# Mutating an antibody Fv against an AsnC/Lrp ligand-binding domain

## The target and its site

The target is a transcription regulator protein containing an AsnC/Lrp ligand-binding domain, and the sequence here may cover just one domain.

Target sequence: MATRAFILIETQVGRVRDVITELRTYDDVKTADAITGPYDVIALIESEDMGAVADLVTGKVQGIRGVMRTITCVTAG

The binder is an antibody Fv, made of heavy and light variable domains.

Starting design: VH: EVQLVQSGAEVKKPGSSVKVSCKASGYTFTNDIIHWVRQAPGQGLEWIGEINADTDDIKYNQKFKDRATLTVDKSTSTAYMELSSLRSEDTAVYYCAREFMRSFLNALDVWGQGTLVTVSS VL: DIQMTQSPSSVSASVGDRVTITCKASQSVEDFLAWYQQKPGKSPKLLIYKANNLQSGVPSRFSDSGSGTDFTLTISSLQPEDFATYFCQQLQDSPATFGGGTKVEIK

The predicted pose of the binder on its target:
């Protein structure tokens, strides 16, 4: 019944490791990895529902120093 | 207008504690990191620590970590700095200052007016 | 901790002079460097952020250059209101550290 979402995160240059370290402290964040391409970090979130995903993103993830933009990709299946 | 308004000057005895408040005026804490900096008379600026109002993450200068406590009350948009075991060399003006993360300035763009703490017997 | 060494500690100058202040970091801070102006009895005021970006409302006579470890604040033509103390600060890493300050005085 858990809701799964992938969060693509753009960070300021020099902030990737700090962002990943912070993300990994959150219970609902199952993985956080540096990636190549237009975004710098991808995180897998498993939460009770989409409300919990949204709360985590707006209340925690977007509040991490160095996070510039996030895109929430909810699984289609 | 965006401001940080600090509590008034305090005179303290050695060994006591002080708690300085820093209240957002004209806005509420959103995406803020609140820094605390002090300036002894005729001296430069010394960083005490910071608190992220969104994540509750706190970082201290190691010099102060055993004596300083940073907190935030989000409901009142007020940050607090408590410094314990005061001694005369803690006499300084204490500032709070905002790092607004969404601006990506990587700088302290709003400063409180400062709170003079005088420690004397 | 990243140490910030600022020089000179003071400079005497006249209105119209070009004033140059340097700031050196003990390790690279990339462009995470800010400059502040502080007048007596007042809080610091942000002048420049991210090394070479002028804060809104700050006159264009203020500029900086550099990246990594060596940074320079320049006041191209000193005005009466520019007599103050100037601080650099790095925000690359905690603890956020300040230079020792440069007092710009009237000659």
């Amino acid at each position: 019944m858990a809701t799964r979402a992938f969060i693509l995160i753009e960070t300021q240059v020099g902030r990737v490791r700090d962002v990943i370290t912070e993300l990994r402290t959150y219970d609902d964040v199952k993985t956080a990895d540096a990636i190549t391409g237009p975004y710098d970090v991808i995180a897998l979130i498993e939460s009770e529902d989409m409300g919990a995903v949204a709360d985590l993103v707006t209340g925690k993830v977007q509040g991490i120093r160095g996070v510039m933009r996030t895109i929430t990709c909810v699984t289609a299946g | 207008e965006v401001q940080l308004v600090q509590s008034g000057a305090e005179v303290k005895k050695p060994g006591s504690s002080v708690k300085v408040s820093c209240k957002a005026s004209g806005y509420t804490f959103t995406n803020d990191i609140i820094h605390w900096v002090r300036q002894a008379p005729g001296q430069g600026l010394e960083w005490i620590g910071e608190i992220n109002a969104d994540t509750d993450d706190i970082k201290y200068n190691q010099k102060f970590k055993d004596r300083a406590t940073l907190t935030v009350d989000k409901s009142t948009s007020t940050a607090y700095m408590e410094l314990s075991s005061l001694r005369s060399e803690d006499t300084a003006v204490y500032y709070c200052a905002r790092e607004f993360m969404r601006s990506f300035l990587n700088a302290l763009d709003v400063w409180g007016q400062g709170t003079l703490v005088t420690v004397s017997s | 901790d990243i140490q910030m060494t600022q020089s000179p500690s003071s400079v005497s100058a006249s209105v119209g002079d070009r004033v140059t202040i340097t700031c050196k970091a003990s390790q690279s801070v990339e462009d995470f460097l800010a400059w502040y102006q502080q007048k007596p009895g007042k809080s610091p005021k942000l002048l420049i952020y991210k090394a070479n970006n002028l804060q809104s409302g700050v006159p264009s006579r203020f500029s900086d250059s550099g990246s990594g470890t060596d940074f320079t604040l320049t006041i191209s033509s000193l005005q009466p209101e520019d007599f103050a103390t100037y601080f650099c600060q790095q925000l690359q890493d905690s603890p956020a550290t300040f230079g020792g300050g440069t007092k710009v005085e009237i000659k």

Numbering runs sequentially along each chain and follows no antibody scheme. Every structure and binding outcome here is computed, and none is measured.

The site draws on two stretches of the target. One includes Q12 in a loop and R15 and E22 in a helix. The other runs from helical G63 through a loop bearing R65 to M68 in a strand. In the starting model, heavy E50 and E99 form salt bridges with target R65, heavy CDR-H2 lies against target G63, and the backbone of light CDR-L3 hydrogen-bonds to target R15.

Each candidate adds one mutation to the running best, which at first is the starting design.

## Light L91N

Light L91, in CDR-L3, hydrogen-bonds to target R15 through its backbone. The predicted interaction between the target and the L91N variant benefits, and this candidate becomes the running best.

Asparagine keeps that bond, while heavy R102 gains one to the backbone of target M68. The effect may be indirect, since the contact at light position 91 does not explain it.

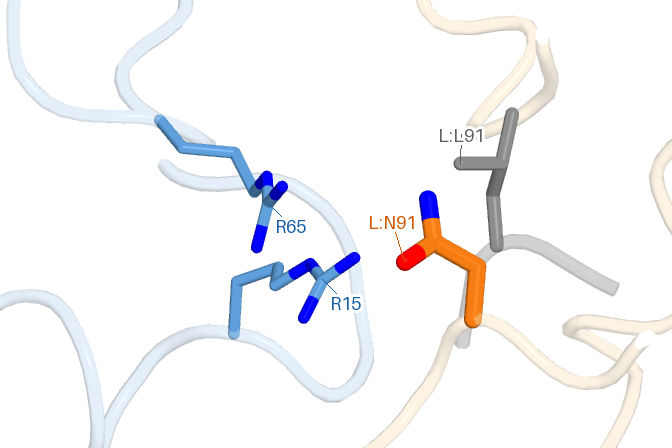
Light L91N near target R15 and R65, with the old side chain in gray, the new one in orange and target residues in blue. The close-ups each come from a single predicted structure, whose polar contacts are dashed; a bond that most other predictions lack is treated as absent in the text.

## Heavy K59D

Heavy K59, in CDR-H2, places its positive charge near that of target R65. Following K59D, the target is expected to be bound far worse than by the running best, so lysine stays.

The model finds no reliable placement for this candidate. Charge reversal looks attractive, but heavy E50 and E99 already pair with target R65, and another acid might crowd the area with negative charge.

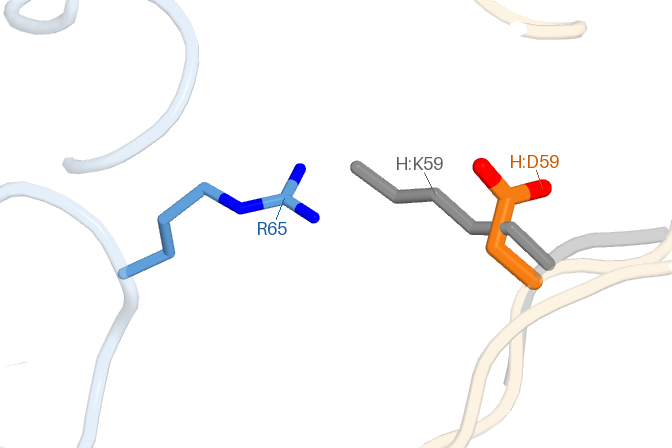
Heavy K59D, overlaid on the earlier pose, with target R65.

## Heavy D56E

Heavy D56, in CDR-H2, only grazes target K60. Versus the running best, D56E is predicted to bind far worse and is dropped.

No trustworthy arrangement of the complex emerges. Glutamate keeps the charge and adds a methylene group, so length or loop conformation may matter, though so faint a contact explains little.

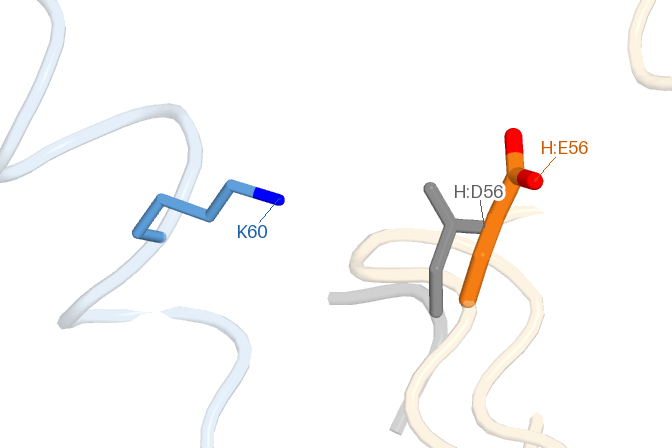
Heavy D56E, overlaid on the earlier pose, with target K60.

## Heavy F104D

Heavy F104, in CDR-H3, rests against target Q12, V67 and M68, and its backbone hydrogen-bonds to that glutamine. Assuming the binder acquires F104D, the complex is expected to be less stable, so phenylalanine stays.

The new contacts are uncertain. A small, charged aspartate probably cannot replace a ring on this partly nonpolar surface.

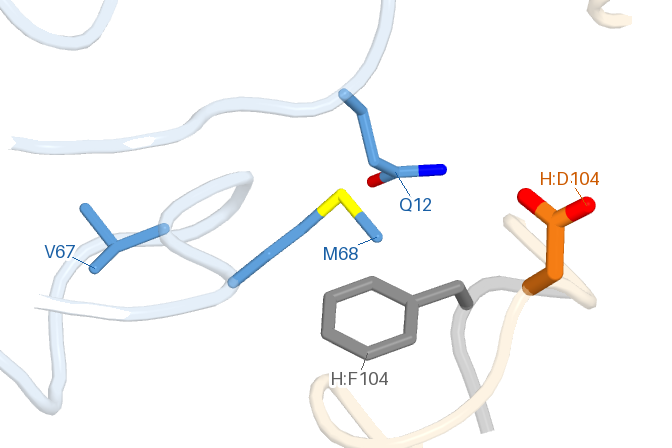
Heavy F104D, overlaid on the earlier pose, with target Q12, V67 and M68.

## Light K50Y

Light K50, in CDR-L2, makes marginal contact with target Q12. The modelled interaction between the target and the K50Y variant suffers greatly, and the mutation is set aside.

The binder has no dependable position on the target. A bulky ring may not fit at this edge of the interface, but the contacts do not establish that.

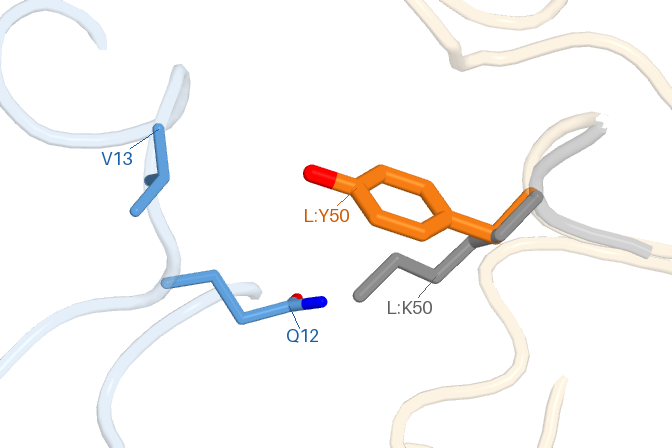
Light K50Y, overlaid on the earlier pose, with target Q12 and V13.

## Heavy T55E

Heavy T55, in CDR-H2, hydrogen-bonds to target E22, bonds through its backbone to target K60, and sits against target G63 and I64. Following T55E, the target is predicted to be bound far worse than by the running best. Threonine stays.

The model cannot settle on a complex. Glutamate removes the hydroxyl and would bring a negative charge near target E22, plausibly turning a hydrogen bond into repulsion.

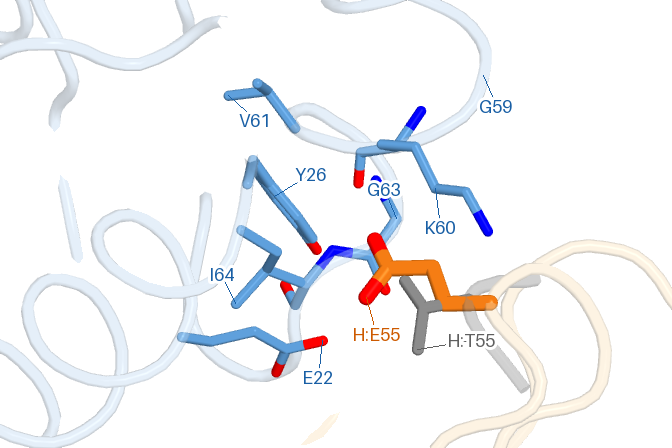
Heavy T55E, overlaid on the earlier pose, with target residues including E22, K60, G63 and I64.

## Heavy M101W

Heavy M101, in CDR-H3, lies against target G63 and R65. Versus the running best, M101W binds far worse in the prediction and is discarded.

Its binding geometry is unresolved. Flexible methionine can follow the contour of the target loop, where a broad, rigid indole probably lacks room.

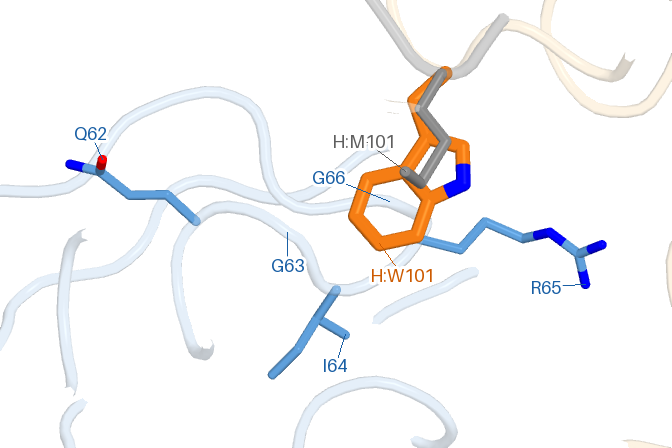
Heavy M101W, overlaid on the earlier pose, with target Q62 through G66.

## Heavy N106Q

In the running best, heavy N106 of CDR-H3 hydrogen-bonds to target R15. If the binder acquires N106Q, the computed complex is far less stable, so asparagine stays.

No contacts can be assigned with confidence. Glutamine offers the same amide on a longer arm, which suggests that the position of the amide matters.

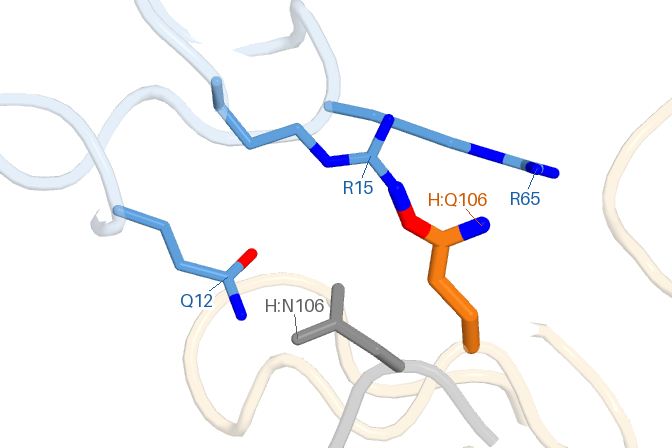
Heavy N106Q with target Q12, R15 and R65.

## Heavy D54F

Heavy D54, in CDR-H2, touches target G63. The predicted interaction between the target and the D54F variant benefits, and the mutation joins light L91N in the running best.

The ring spreads across target T58, G59, Q62 and G63. Glycines leave the helix backbone exposed, likely offering a flat bed for an aromatic ring. Heavy D57 also gains a hydrogen bond to target Y26. In exchange, heavy T55 loses its contacts with target E22 and I64, and heavy R102 its bond to the backbone of target Q62.

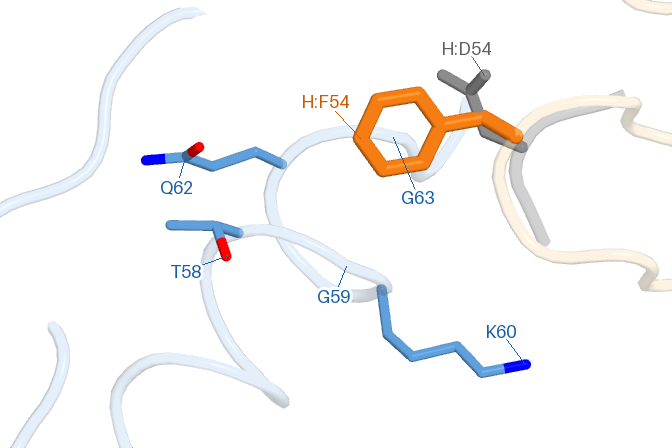
Heavy D54F with target T58, G59, K60, Q62 and G63.

## Heavy D57Y

Heavy D57, in CDR-H2, now hydrogen-bonds to target Y26 and lies near the like charge of target E22. Following D57Y, the target is expected to be bound far better than by the running best, and the mutation is carried forward.

Tyrosine gives up the hydrogen bond and leans against target E22. Heavy T55 regains its bond to target E22 and its contact with target I64, while heavy D56 forms a salt bridge with target K60. Replacing repulsion with packing seems to seat the whole loop better.

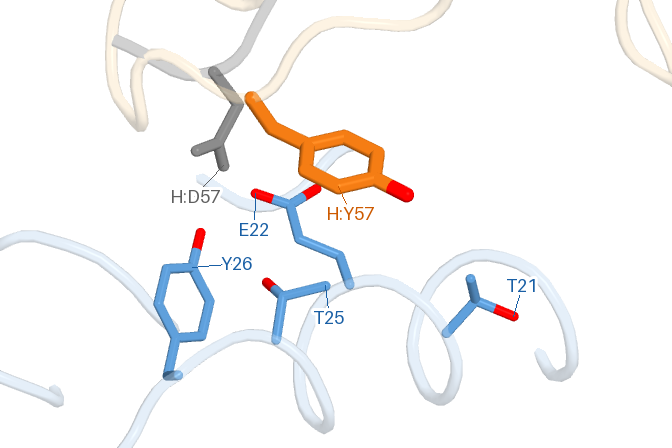
Heavy D57Y with target T21, E22, T25 and Y26.

## Heavy F54H

Heavy F54 now covers target T58, G59 and G63. Versus the running best, F54H is predicted to bind far worse, so phenylalanine stays.

Histidine contacts target R69 instead. Heavy M101 loses contact with target R65, and light Q92 loses its backbone bond to target R15. The smaller, more polar ring apparently cannot hold the glycine patch.

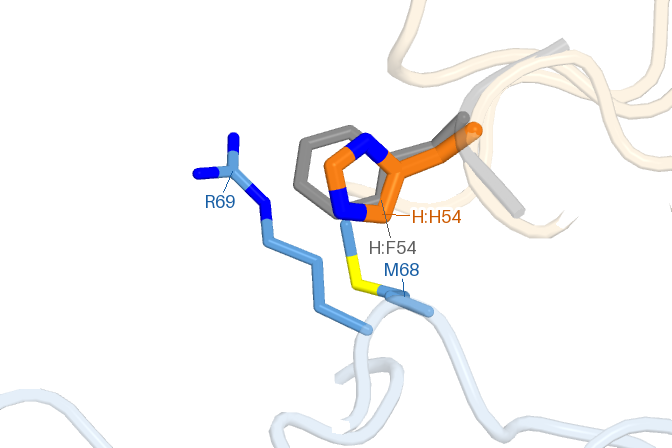
Heavy F54H, with the previous binder overlaid on the new pose, near target M68 and R69.

## Light K50S

Light K50 still only brushes target Q12. Assuming the binder acquires K50S, the modelled complex is about as stable as before, and the running best keeps lysine.

Serine makes no persistent target contact. The positive charge thus seems dispensable, which points to bulk as the trouble with tyrosine, although the two mutations are made in different backgrounds.

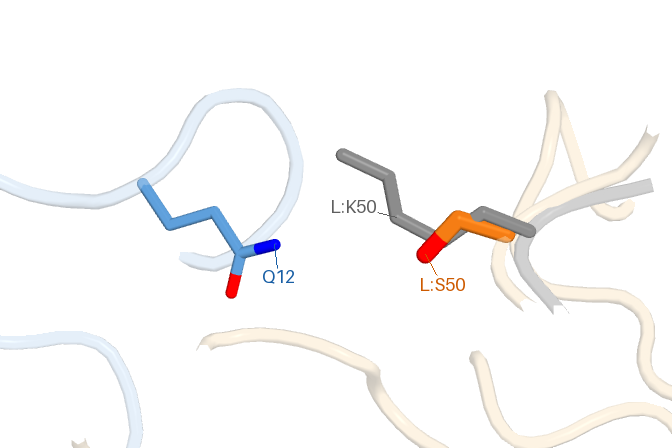
Light K50S with target Q12.

## Heavy T55G

Heavy T55 hydrogen-bonds to target E22 and, through its backbone, to target K60, while nestling against target K60, G63 and I64. The computed interaction between the target and the T55G variant suffers badly, and threonine is retained.

The model gives no credible docking. Glycine removes both hydroxyl and methyl and may loosen the loop. Together with T55E, this suggests a need for a compact hydrogen-bond donor.

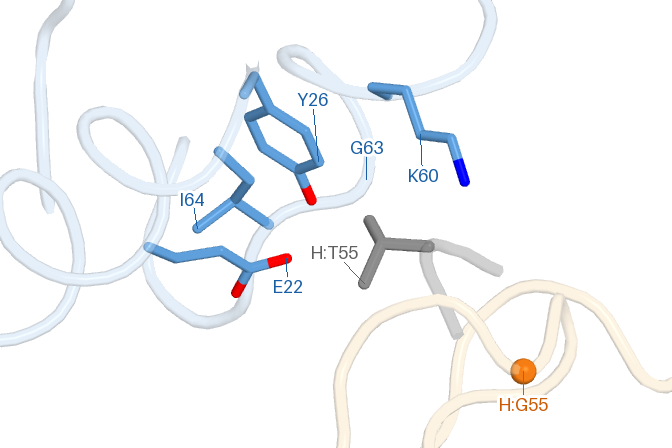
Heavy T55G, overlaid on the earlier pose, with target E22, Y26, K60, G63 and I64.

## Heavy E50Y

Heavy E50, in CDR-H2, forms a salt bridge with target R65. Following E50Y, the target is predicted to be bound far worse than by the running best. Glutamate stays.

The binder's placement becomes uncertain. Tyrosine removes the charge and adds bulk, and either change could be responsible.

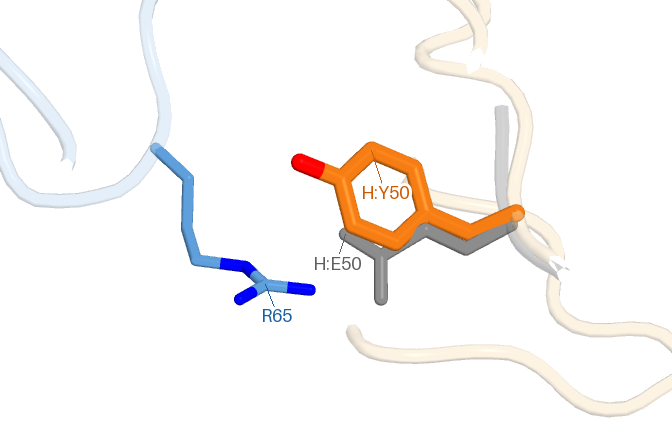
Heavy E50Y, overlaid on the earlier pose, with target R65.

## Heavy F104P

Heavy F104 now contacts target Q12, G66 and M68, keeping its backbone bond to the glutamine. Versus the running best, F104P is expected to bind far worse and is dropped.

The binder adopts a different pose, with proline against target V13. Proline lacks both an aromatic ring and a backbone NH, and it restricts the backbone, so it may reshape CDR-H3.

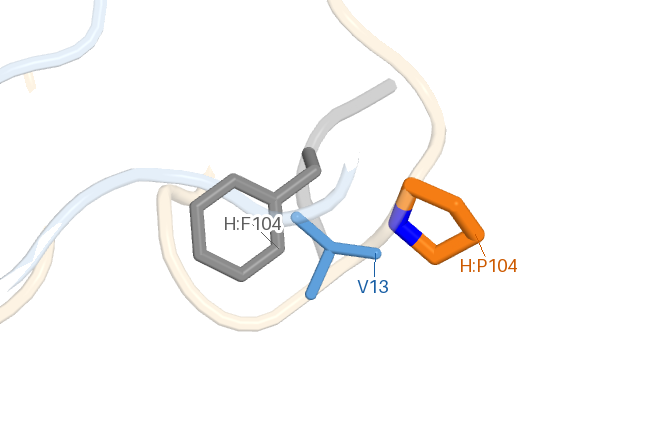
Heavy F104P, with the previous binder overlaid on the new pose, near target V13.

## Heavy I33W

Heavy I33, in CDR-H1, presses against target R65. Should the binder acquire I33W, the predicted complex is far less stable, so isoleucine stays.

No reliable binding mode appears. As with heavy M101W, tryptophan is probably too large for the space around this arginine.

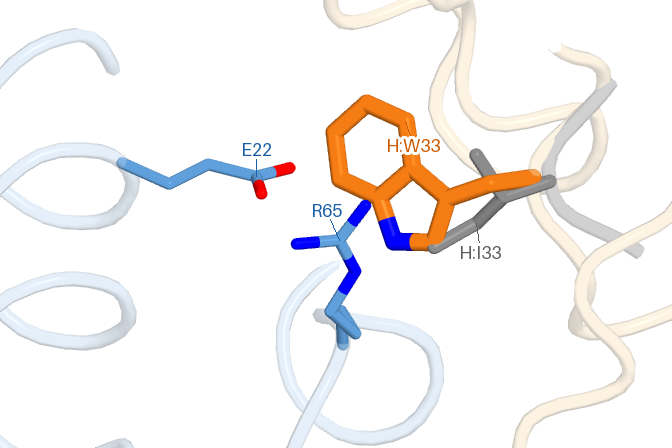
Heavy I33W, overlaid on the earlier pose, with target E22 and R65.

## Heavy Y57I

Heavy Y57 leans against target E22. The modelled interaction between the target and the Y57I variant suffers, and tyrosine is kept.

Isoleucine still touches target E22, and heavy F54 gains contact with target K60. However, heavy T55 loses its bond to target E22, and heavy M101 its contact with target R65. Removing the original negative charge therefore seems to be only part of what tyrosine offers, and its shape may also help.

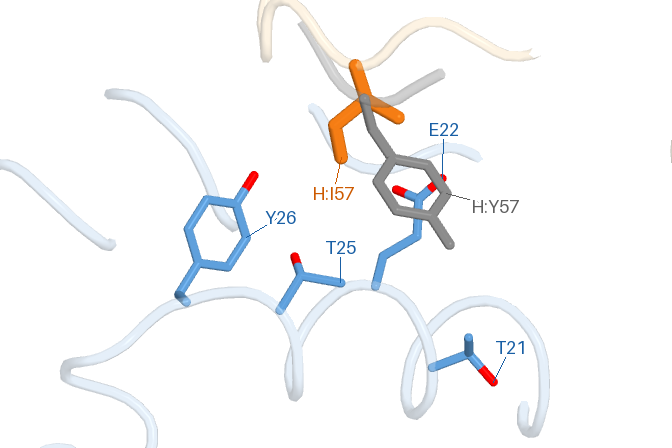
Heavy Y57I with target T21, E22, T25 and Y26.

## Heavy F54N

Heavy F54 spans target T58, G59 and G63. Following F54N, the target is expected to be bound worse than by the running best, which stays unchanged.

Asparagine reaches only target G63, like the original aspartate. All the residues tried here fit a preference for a broad nonpolar face, though size alone does not explain why histidine costs more than asparagine.

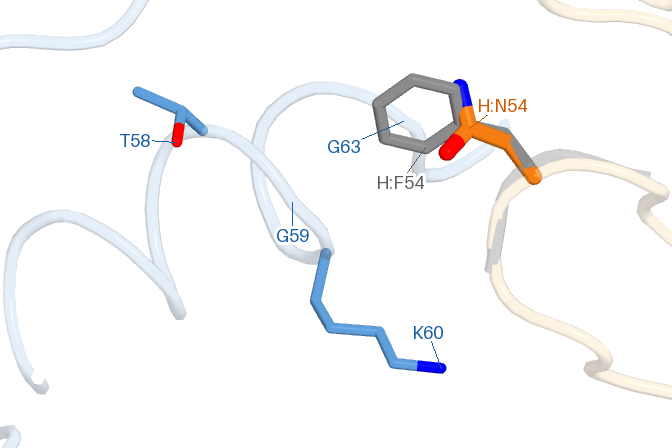
Heavy F54N with target T58, G59, K60 and G63.

## The final design

The best design overall carries light L91N, heavy D54F and heavy D57Y. It is predicted to bind far better than the start, with a confidently modelled interface.

Final design: VH: EVQLVQSGAEVKKPGSSVKVSCKASGYTFTNDIIHWVRQAPGQGLEWIGEINAFTDYIKYNQKFKDRATLTVDKSTSTAYMELSSLRSEDTAVYYCAREFMRSFLNALDVWGQGTLVTVSS VL: DIQMTQSPSSVSASVGDRVTITCKASQSVEDFLAWYQQKPGKSPKLLIYKANNLQSGVPSRFSDSGSGTDFTLTISSLQPEDFATYFCQQNQDSPATFGGGTKVEIK

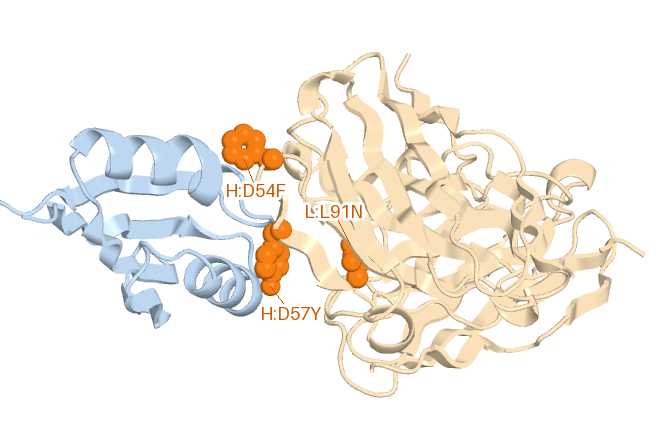
The whole final complex, with the target in pale blue, the binder in pale orange and side chains that differ from the start as orange spheres.

## What this target wants from a binder

The predictions favor aromatic side chains at two CDR-H2 positions: phenylalanine at heavy 54 over target G59 and G63, and tyrosine at heavy 57 against target E22. Between them, they favor threonine at heavy 55, bonding to target E22, and aspartate at heavy 56, pairing with target K60.

Around target R65, the favored design combines the acids heavy E50 and E99, the latter never varied, with the medium-sized nonpolar heavy I33 and M101. Heavy F104 supplies a ring against target Q12 and M68. Target R15 meets the short amide of heavy N106, the ring of light F32 and the CDR-L3 backbone, where asparagine is preferred to leucine at light 91.

The predictions disfavor tryptophan beside target R65, acids facing target E22, and smaller polar residues on the glycine patch. They also argue against glycine at heavy 55, aspartate or proline at heavy 104, and tyrosine at position 50 of either chain. Even mutations that look sensible, such as lengthening heavy D56 or N106 or reversing the charge of heavy K59, greatly weaken predicted binding.